# A minibinder on the surface of a DUF6484 domain

The binder covers a mixed surface on a bacterial DUF6484 domain-containing protein. Strands supply a patch of valine and isoleucine side chains, while the neighbouring loops offer exposed backbone, serine hydroxyls and charged groups. The 63-residue minibinder meets this surface with strands, helices and loops of its own.

Target sequence: MKKSVTENNSAHFGQGEAVERIEGVRVGKVAHVDKNGRVFVDYAGNMQGRVAARLTSSLKLQALRRAASDGQDVLLVFENNDPLRPVIIDTLSSLTDEIMQAGDIDLQVDEPEDVTVDGRRITFDAKEQIVLRCGKASITLTRAGKVLIRGAYLLNRSSGVNRIKGGSVQIN

Starting binder: GRIRAKMNEEEFVEILIVLIRNADRLPRNPNLRRLYEEMQRVSRRSARRGRPRIYEVEFELDD

Predicted structure:
């Protein structure tokens, strides 16, 4: 009945206990939904086989059947840090789903095309502009190369060099 | 029930990025929103006080 997890470089912490704890939040998948509506999940490093997951009222079973069919990711947490007690918090959008929604009208591209995440960097790439806005504060990037930072208060602070270069600098 | 999670920095950042990509779901999913708000609070604390080896996140899971 002894089970061990083999991983690339860190499979050795806390092994040998009768109950393996799972301490993080995990991205997983719906493996299948059975005819009784039980939802089984899997996630990286799972040595328990497919595990029945608990659902909360914000999730509809139909969405989880589609997630299983489409290979859509889900966000998992674990009650009592127990790998046999996963809870599905929500389904997660894929890049494919974002493209399908953006392209349901067969039109020229006027929308942001993608957001790229590679584990160490988030990239936003849009054809016309990107806007980060919260009330009166905003950062806007435009296709023409403008960077506009607006707000009621702006602090630019560096513990090292704070460098401003341009053909000219205008203040007031 | 209460959910407690521990993550190293790489794991914490990865999950936070996932939540940001899915921010459109926050208004209609209170459990997801509570997780996001707690991770943002922890992130802001680490920016002020230095980056811990282990990020701890705790929130109430509602049915």
């Amino acid at each position: 009945m002894k089970k061990s997890v083999t991983e690339n470089n860190s499979a050795h912490f806390g092994q040998g206990e009768a109950v393996e704890r799972i301490e993080g939040v995990r991205v997983g998948k719906v493996a299948h939904v059975d005819k009784n509506g039980r939802v089984f999940v899997d996630y990286a490093g799972n040595m328990q086989g497919r595990v029945a997951a608990r659902l909360t009222s914000s999730l509809k079973l139909q969405a989880l059947r589609r997630a299983a069919s489409d290979g859509q990711d889900v966000l998992l947490v674990f009650e009592n840090n127990d790998p046999l007690r996963p809870v599905i918090i929500d389904t997660l959008s894929s890049l494919t789903d974002e493209i399908m929604q953006a392209g349901d009208i067969d039109l020229q591209v006027d929308e942001p095309e993608d957001v790229t995440v590679d584990g160490r960097r988030i990239t936003f790439d849009a054809k016309e502009q990107i806007v980060l806005r919260c009330g009166k504060a905003s950062i806007t990037l435009t296709r023409a190369g403008k960077v506009l930072i607006r707000g009621a208060y702006l602090l630019n602070r560096s513990s090292g060099v704070n460098r401003i270069k341009g053909g000219s600098v205008q203040i007031n | 029930g209460r959910i407690r999670a521990k993550m190293n920095e790489e794991e914490f950042v990865e999950i936070l990025i996932v939540l940001i990509r899915n921010a459109d779901r926050l208004p209609r999913n209170p459990n997801l929103r509570r997780l996001y708000e707690e991770m943002q609070r922890v992130s802001r604390r680490s920016a002020r006080r230095g980056r811990p080896r282990i990020y701890e996140v705790e929130f109430e899971l509602d049915d």

Nothing here is measured: structures and outcomes alike are computed predictions. Each candidate is built on, and compared with, the best design so far, called the baseline. Mutations always refer to the binder.

## 1. p.Ile17Met

Ile17, in the binder's first helix, has no steady contact with the target. For the p.Ile17Met variant, predicted affinity stays about level with the baseline. Methionine finds no lasting partner either, so the exchange of hydrophobic side chains appears to matter little. It is not retained.

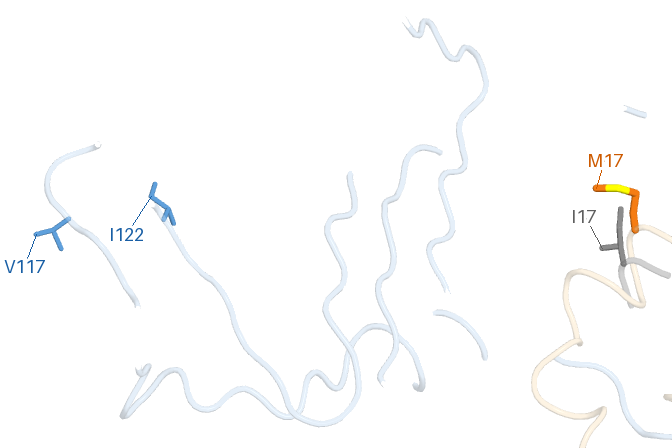
The p.Ile17Met site near target Val117 and Ile122, with the old side chain gray, the new one orange and target residues blue. Each close-up shows one of several predicted models, with close polar atoms joined by dashes; the discussion ignores those that don't recur across predictions.

## 2. p.Tyr36Phe/p.Ser46Ala

Both mutations remove a hydroxyl from the binder's second helix, at positions without steady target contact. The modelled grip of this variant loosens. The pose shifts, yet neither new residue engages the target. The contacts do not explain the loss, and the baseline stands.

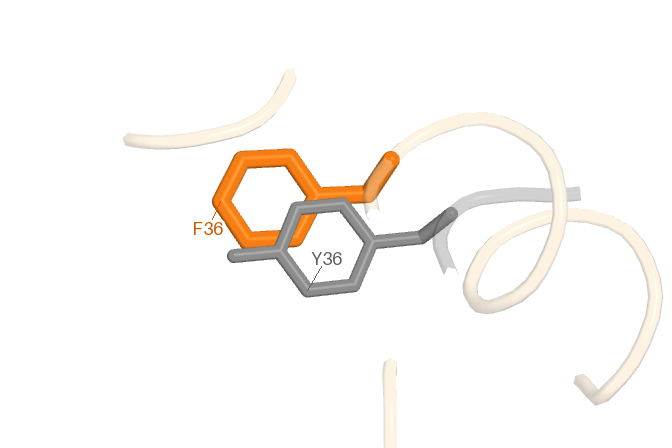
The p.Tyr36Phe site, with no target residue close enough to draw.

## 3. p.Arg25Tyr

Binder Arg25, in the first helix, hydrogen-bonds to the target's Ser93 and Thr91 backbone. The sequence containing p.Arg25Tyr is predicted to bind far more loosely. It has no reliable pose and is set aside. A rigid, neutral ring probably cannot replace the reach and hydrogen-bond donors of arginine.

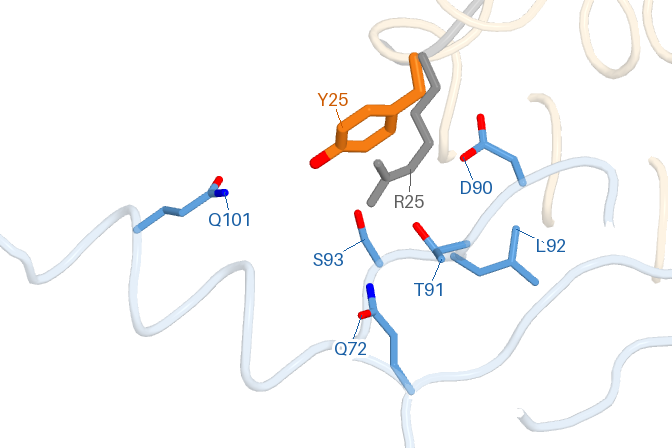
The p.Arg25Tyr variant overlaid on the earlier pose, near target Asp90, Thr91, Leu92 and Ser93.

## 4. p.Ala5Tyr

Ala5, in the binder's first strand, rests against target Gly24. In the prediction, p.Ala5Tyr underperforms the baseline by a wide margin.

Tyrosine spreads over target Glu23, Gly24, Val25 and Val77 and hydrogen-bonds to the Phe78 backbone. However, the pose shifts, and binder Ile3, Lys6 and Met7 lose their packing on target Val77, Glu23 and Val25, respectively. The ring seems to win its contacts at its neighbours' expense, and the candidate is dropped.

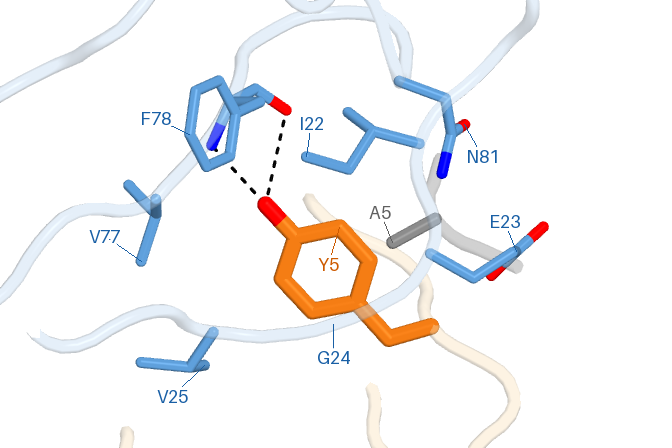
The p.Ala5Tyr site with target Glu23, Gly24, Val25, Val77 and Phe78.

## 5. p.Ala5Leu/p.Ile17Trp

Binder Ala5, lying against target Gly24, becomes leucine, while Ile17, without a steady partner, becomes tryptophan. Predicted affinity rises, and both mutations enter the baseline.

Leu5 reaches target Val25 as well as Gly24, whereas Trp17 makes no steady contact. In the shifted pose, binder Arg25 gains packing on target Leu92, while binder Met7 and Phe59 lose theirs on target Val25 and Val77. Leucine plausibly adds nonpolar contact without the bulk of tyrosine, but this pair cannot show which mutation deserves the credit.

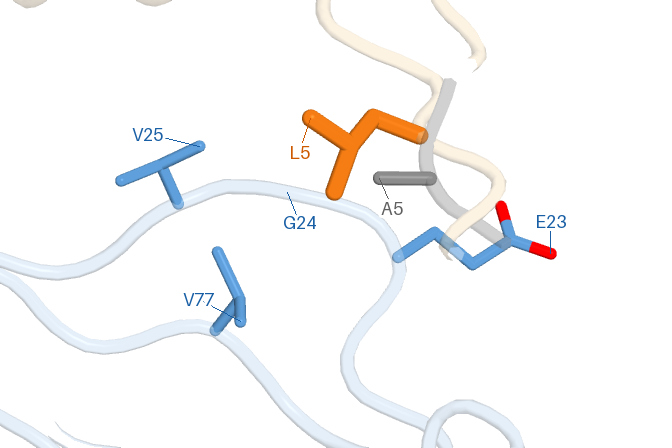
The p.Ala5Leu site with target Glu23, Gly24, Val25 and Val77.

## 6. p.Ile3Val/p.Leu5Lys

In the binder's first strand, Ile3 lies against target Val77 and Glu79, and Leu5 against Gly24 and Val25. The computed grip of this variant loosens sharply. No dependable pose emerges, and it is discarded. Shortening one hydrophobic side chain and charging another could each weaken the nonpolar patch.

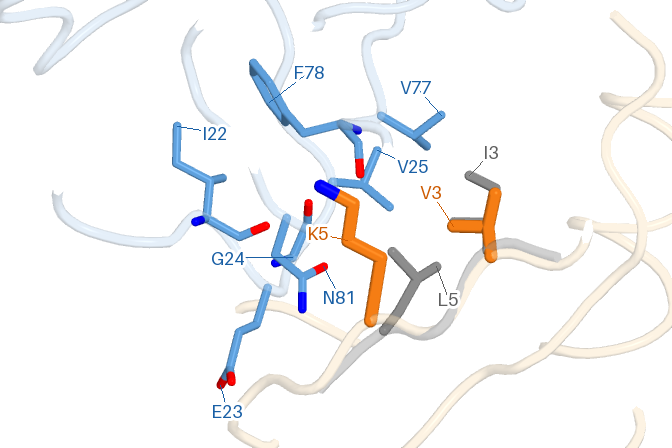
The p.Ile3Val/p.Leu5Lys variant overlaid on the earlier pose, near target Gly24, Val25 and Val77.

## 7. p.Ile20Tyr/p.Phe59Ile

Binder Ile20, in the first helix, has no steady target contact; Phe59, in the second strand, only grazes target Val77 and Ile89. The sequence containing both mutations is expected to bind much more loosely.

Neither replacement holds a contact, although in the shifted pose binder Leu5, Met7 and Asn31 pick up target Val77, Val25 and Thr56, respectively. These changes do not account for the loss; disturbed packing within the binder is one possibility. Neither mutation is kept.

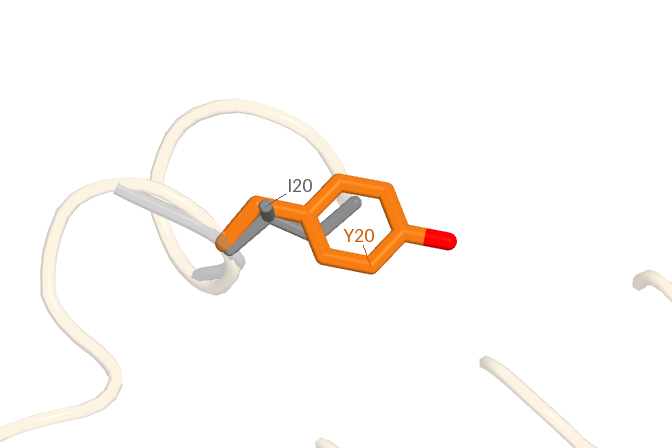
The p.Ile20Tyr site, with the old binder overlaid on the new pose and no target residue close enough to draw.

## 8. p.Asp62Asn

Asp62, in the binder's terminal loop, brushes target Thr56. Computed against the baseline, p.Asp62Asn roughly matches it. The pose shifts, but asparagine makes the same glancing contact, suggesting that the charge contributes little. Aspartate stays.

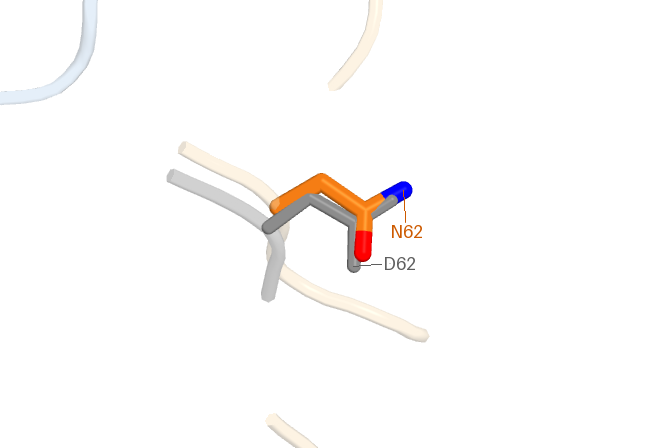
The p.Asp62Asn site, with no target residue close enough to draw.

## 9. p.Leu5Ala/p.Val18Leu

Binder Leu5 covers target Gly24 and Val25, and Val18, in the first helix, sits against target Leu92. For this variant, predicted affinity falls.

Ala5 reaches only Gly24, and Leu18 merely skims target Val27 and Leu92. Binder Met7 and Phe59 recover their earlier packing, but Arg25 loses its own on target Leu92. Poorer fit at either mutated site could be responsible, and the baseline is unchanged.

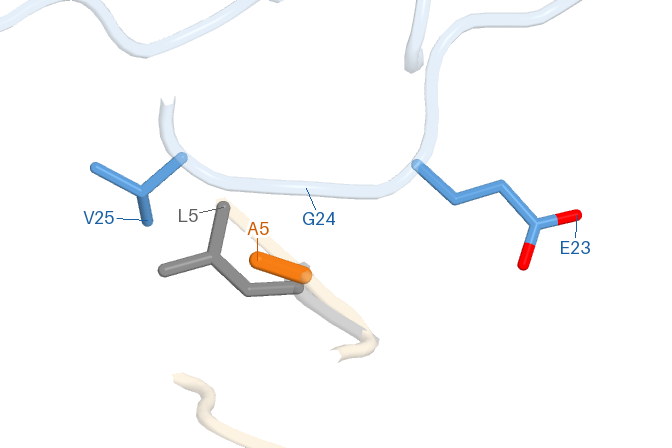
The p.Leu5Ala site near target Glu23, Gly24 and Val25, with the old binder overlaid on the new pose.

## 10. p.Arg25Ile

Binder Arg25 now lies along target Thr91 and Leu92, hydrogen-bonding to the Thr91 backbone and to Ser93. The modelled grip of the p.Arg25Ile variant loosens greatly. Its placement is uncertain, and arginine is kept. Isoleucine offers packing but no side-chain hydrogen bonds; as with tyrosine, the likely deficit is a long, positively charged donor.

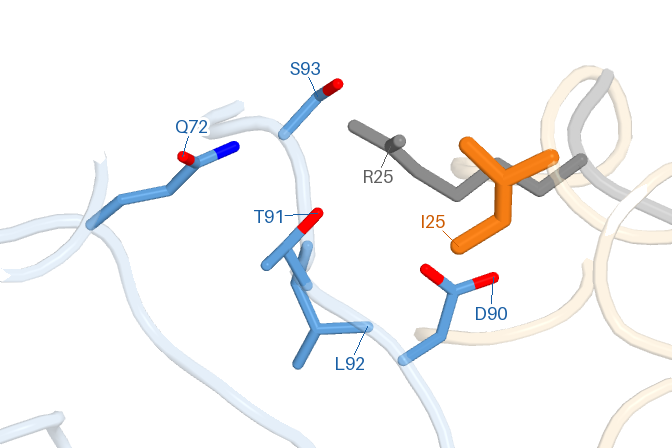
The p.Arg25Ile variant overlaid on the earlier pose, near target Asp90, Thr91, Leu92 and Ser93.

## 11. p.Leu5Arg/p.Val18Gly

These mutations replace the binder's Leu5, on target Gly24 and Val25, and its Val18, on target Leu92. The resulting sequence is predicted to bind far more loosely. It yields no trustworthy pose and goes no further. Arginine brings charge to a nonpolar contact, while glycine removes a side chain and tends to destabilize helices; either could suffice.

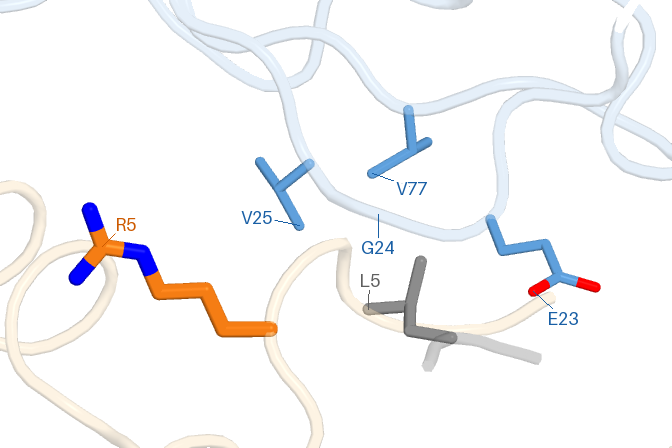
The p.Leu5Arg site overlaid on the earlier pose, near target Glu23, Gly24, Val25 and Val77.

## 12. p.Asn22Arg

Asn22, in the binder's first helix, leans on target Leu92 and hydrogen-bonds to the Ser93 backbone. The computed standing of p.Asn22Arg is far below the baseline. The complex cannot be placed with confidence, so asparagine stays. A short amide probably suits this close approach to the backbone, where arginine may be too long.

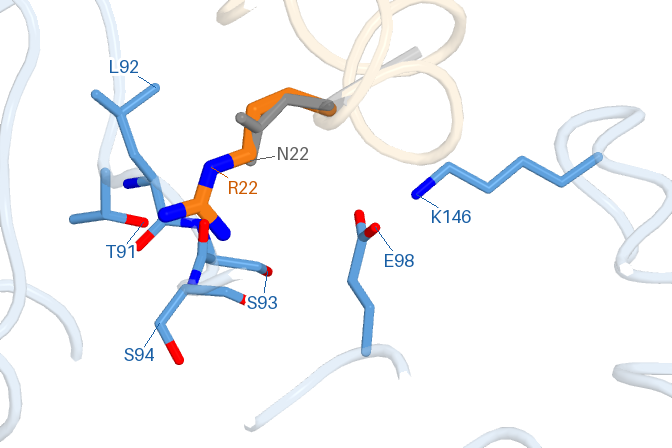
The p.Asn22Arg variant overlaid on the earlier pose, near target Thr91, Leu92, Ser93 and Glu98.

## 13. p.Lys6Arg

Lys6, in the binder's first strand, rests on target Glu23, and their backbones are hydrogen-bonded. For the p.Lys6Arg variant, predicted affinity stays about level.

Arginine preserves both interactions and, in a shifted pose, adds a salt bridge to Glu23. An ion pair that competes with water often yields little, which may be the case here. The mutation is not carried forward.

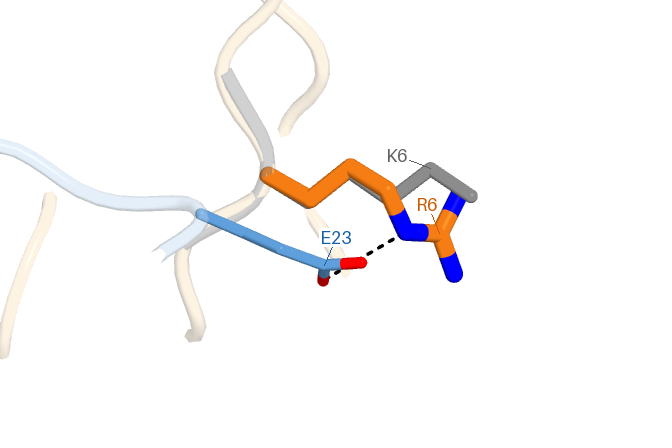
The p.Lys6Arg site beside target Glu23, with the old binder overlaid on the new pose.

## 14. p.Phe59Arg

Binder Phe59 makes only light contact with target Val77 and Ile89. The expected grip of the p.Phe59Arg variant loosens markedly. No convincing pose is found, and phenylalanine remains. Charge is probably unwelcome beside these nonpolar residues. The ring may also support the binder's fold, which would fit the earlier candidate carrying Ile59.

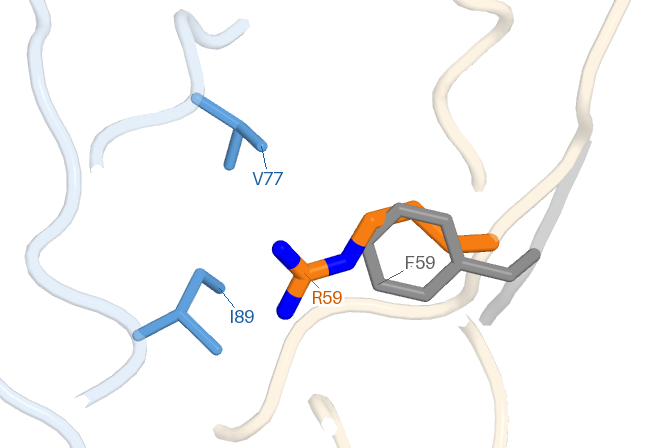
The p.Phe59Arg variant overlaid on the earlier pose, near target Val77 and Ile89.

## 15. p.Val18Phe

Binder Val18 nestles against target Leu92. The sequence containing p.Val18Phe is modelled to bind much more loosely.

Phenylalanine leaves Leu92 and only brushes target Val27. As the pose shifts, binder Asn22 loses its bond to the target's Ser93 backbone, and Arg25 exchanges packing on target Leu92 for a salt bridge with Asp90. The larger side chain seems to unseat the helix, consistent with leucine's weak contact here. Valine is kept.

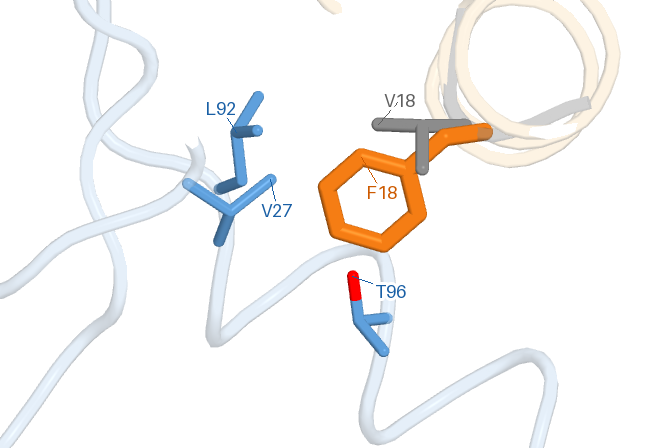
The p.Val18Phe site near target Val27, Leu92 and Thr96, with the old binder overlaid on the new pose.

## 16. p.Leu5Ala/p.Glu14Gln

Binder Leu5 touches target Gly24 and Val25, while Glu14, in the first helix, has no steady partner. This substitution set is predicted to underperform the baseline.

The pose shifts, Gln14 makes no steady contact, and Ala5 gives up Val25, although binder Met7 and Phe59 regain their packing. Both candidates that restore alanine lose ground, which points toward a benefit from leucine, though each carries a second mutation. The baseline stands.

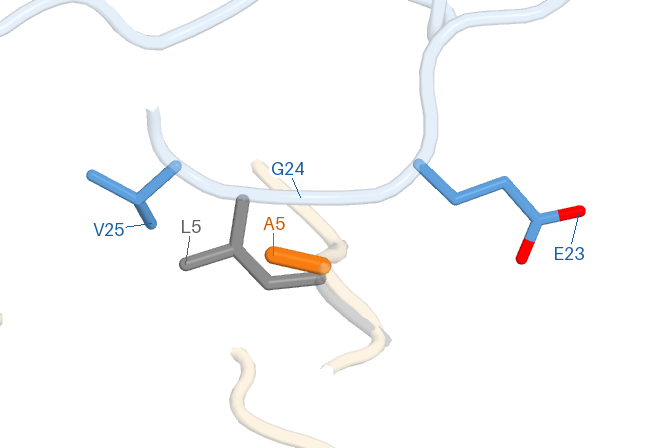
The p.Leu5Ala site near target Glu23, Gly24 and Val25, with the old binder overlaid on the new pose.

## 17. p.Leu32Phe

Leu32, in the binder's second helix, lies against target Ile89 and Asp90. For the p.Leu32Phe variant, predicted affinity rises, and it becomes the baseline.

Phenylalanine keeps Ile89 and trades Asp90 for target Leu75. The pose adjusts, with binder Arg25 moving its packing from target Leu92 to Asp90. The ring apparently spans the hydrophobic side chains better than leucine does, leaving the acid to a more suitable partner.

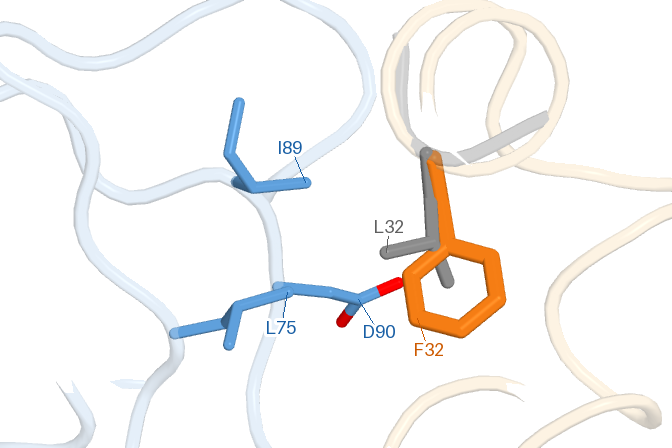
The p.Leu32Phe site near target Leu75, Ile89 and Asp90, with the old binder overlaid on the new pose.

## 18. p.Ile15Met/p.Arg25Asp

In the binder's first helix, Ile15 contacts target Val25. Binder Arg25 lies against target Asp90, forms a salt bridge with it and hydrogen-bonds to the Thr91 backbone. The computed grip of this variant loosens drastically.

It has no credible pose and is not adopted. Aspartate would face a like charge at Asp90 and, as with the other replacements, lacks arginine's donors. That is the likelier cause, though methionine's share is unknown.

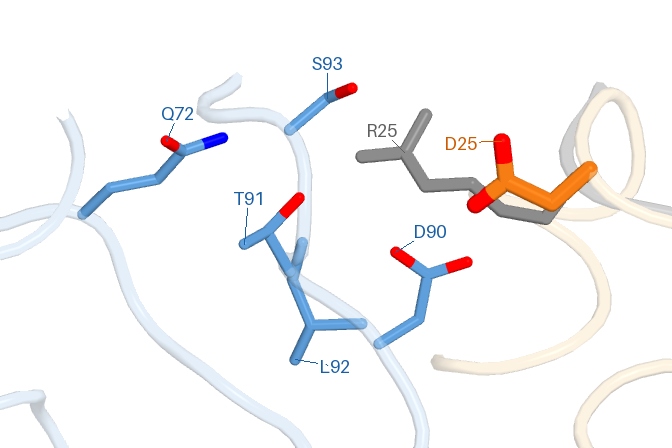
The p.Arg25Asp site overlaid on the earlier pose, near target Asp90, Thr91, Leu92 and Ser93.

## The resulting design

The best design overall is candidate 17, which carries p.Ala5Leu/p.Ile17Trp/p.Leu32Phe. It is predicted to bind far better than the starting sequence, with a confidently modelled interface. In this complex, binder Trp17 also reaches target Pro112, and Leu5 rests on target Val25.

Final binder: GRIRLKMNEEEFVEILWVLIRNADRLPRNPNFRRLYEEMQRVSRRSARRGRPRIYEVEFELDD

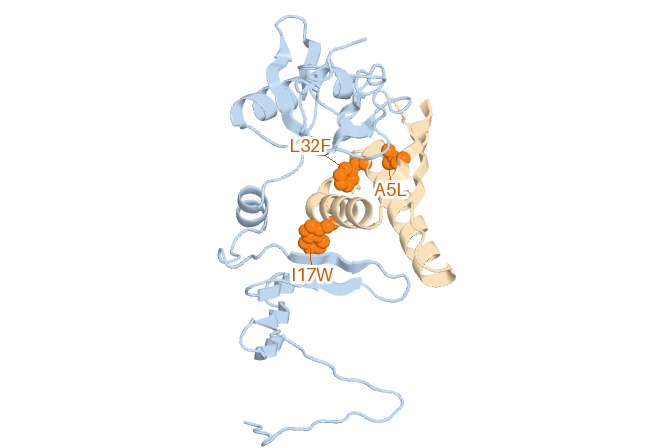
The whole final complex, with the target pale blue, the binder pale orange and side chains that differ from the start as orange spheres.

## What this target asks of a binder

The predictions favor hydrophobic side chains sized to each site. An aromatic ring at binder position 32 suits target Leu75 and Ile89, while compact valine at 18 suits Leu92. Leucine at 5 and isoleucine at 15 cover target Val25, and binder Ile3 and Leu61 lie on target Val77 and Val87. Tryptophan at 17 belongs to the best design, but its separate worth is untested.

Polar contacts appear just as specific. The predictions favor arginine at binder position 25, facing target Asp90 and the Thr91 backbone, and asparagine at 22, facing the Ser93 backbone. Binder Asn29 bonds to target Ser58, Asp90 and the Ile89 backbone, and binder Asp63 to Ser57, though neither is varied. At position 6, lysine and arginine serve about equally, both keeping the backbone bond to target Glu23.

The modelled outcomes argue against large rings at binder positions 5 and 18, against arginine at 22, against positive charge at 59 and probably at 5, and against giving up Arg25. Added contacts alone are a poor guide: the predictions favor a side chain that fits its patch while the rest of the interface stays seated.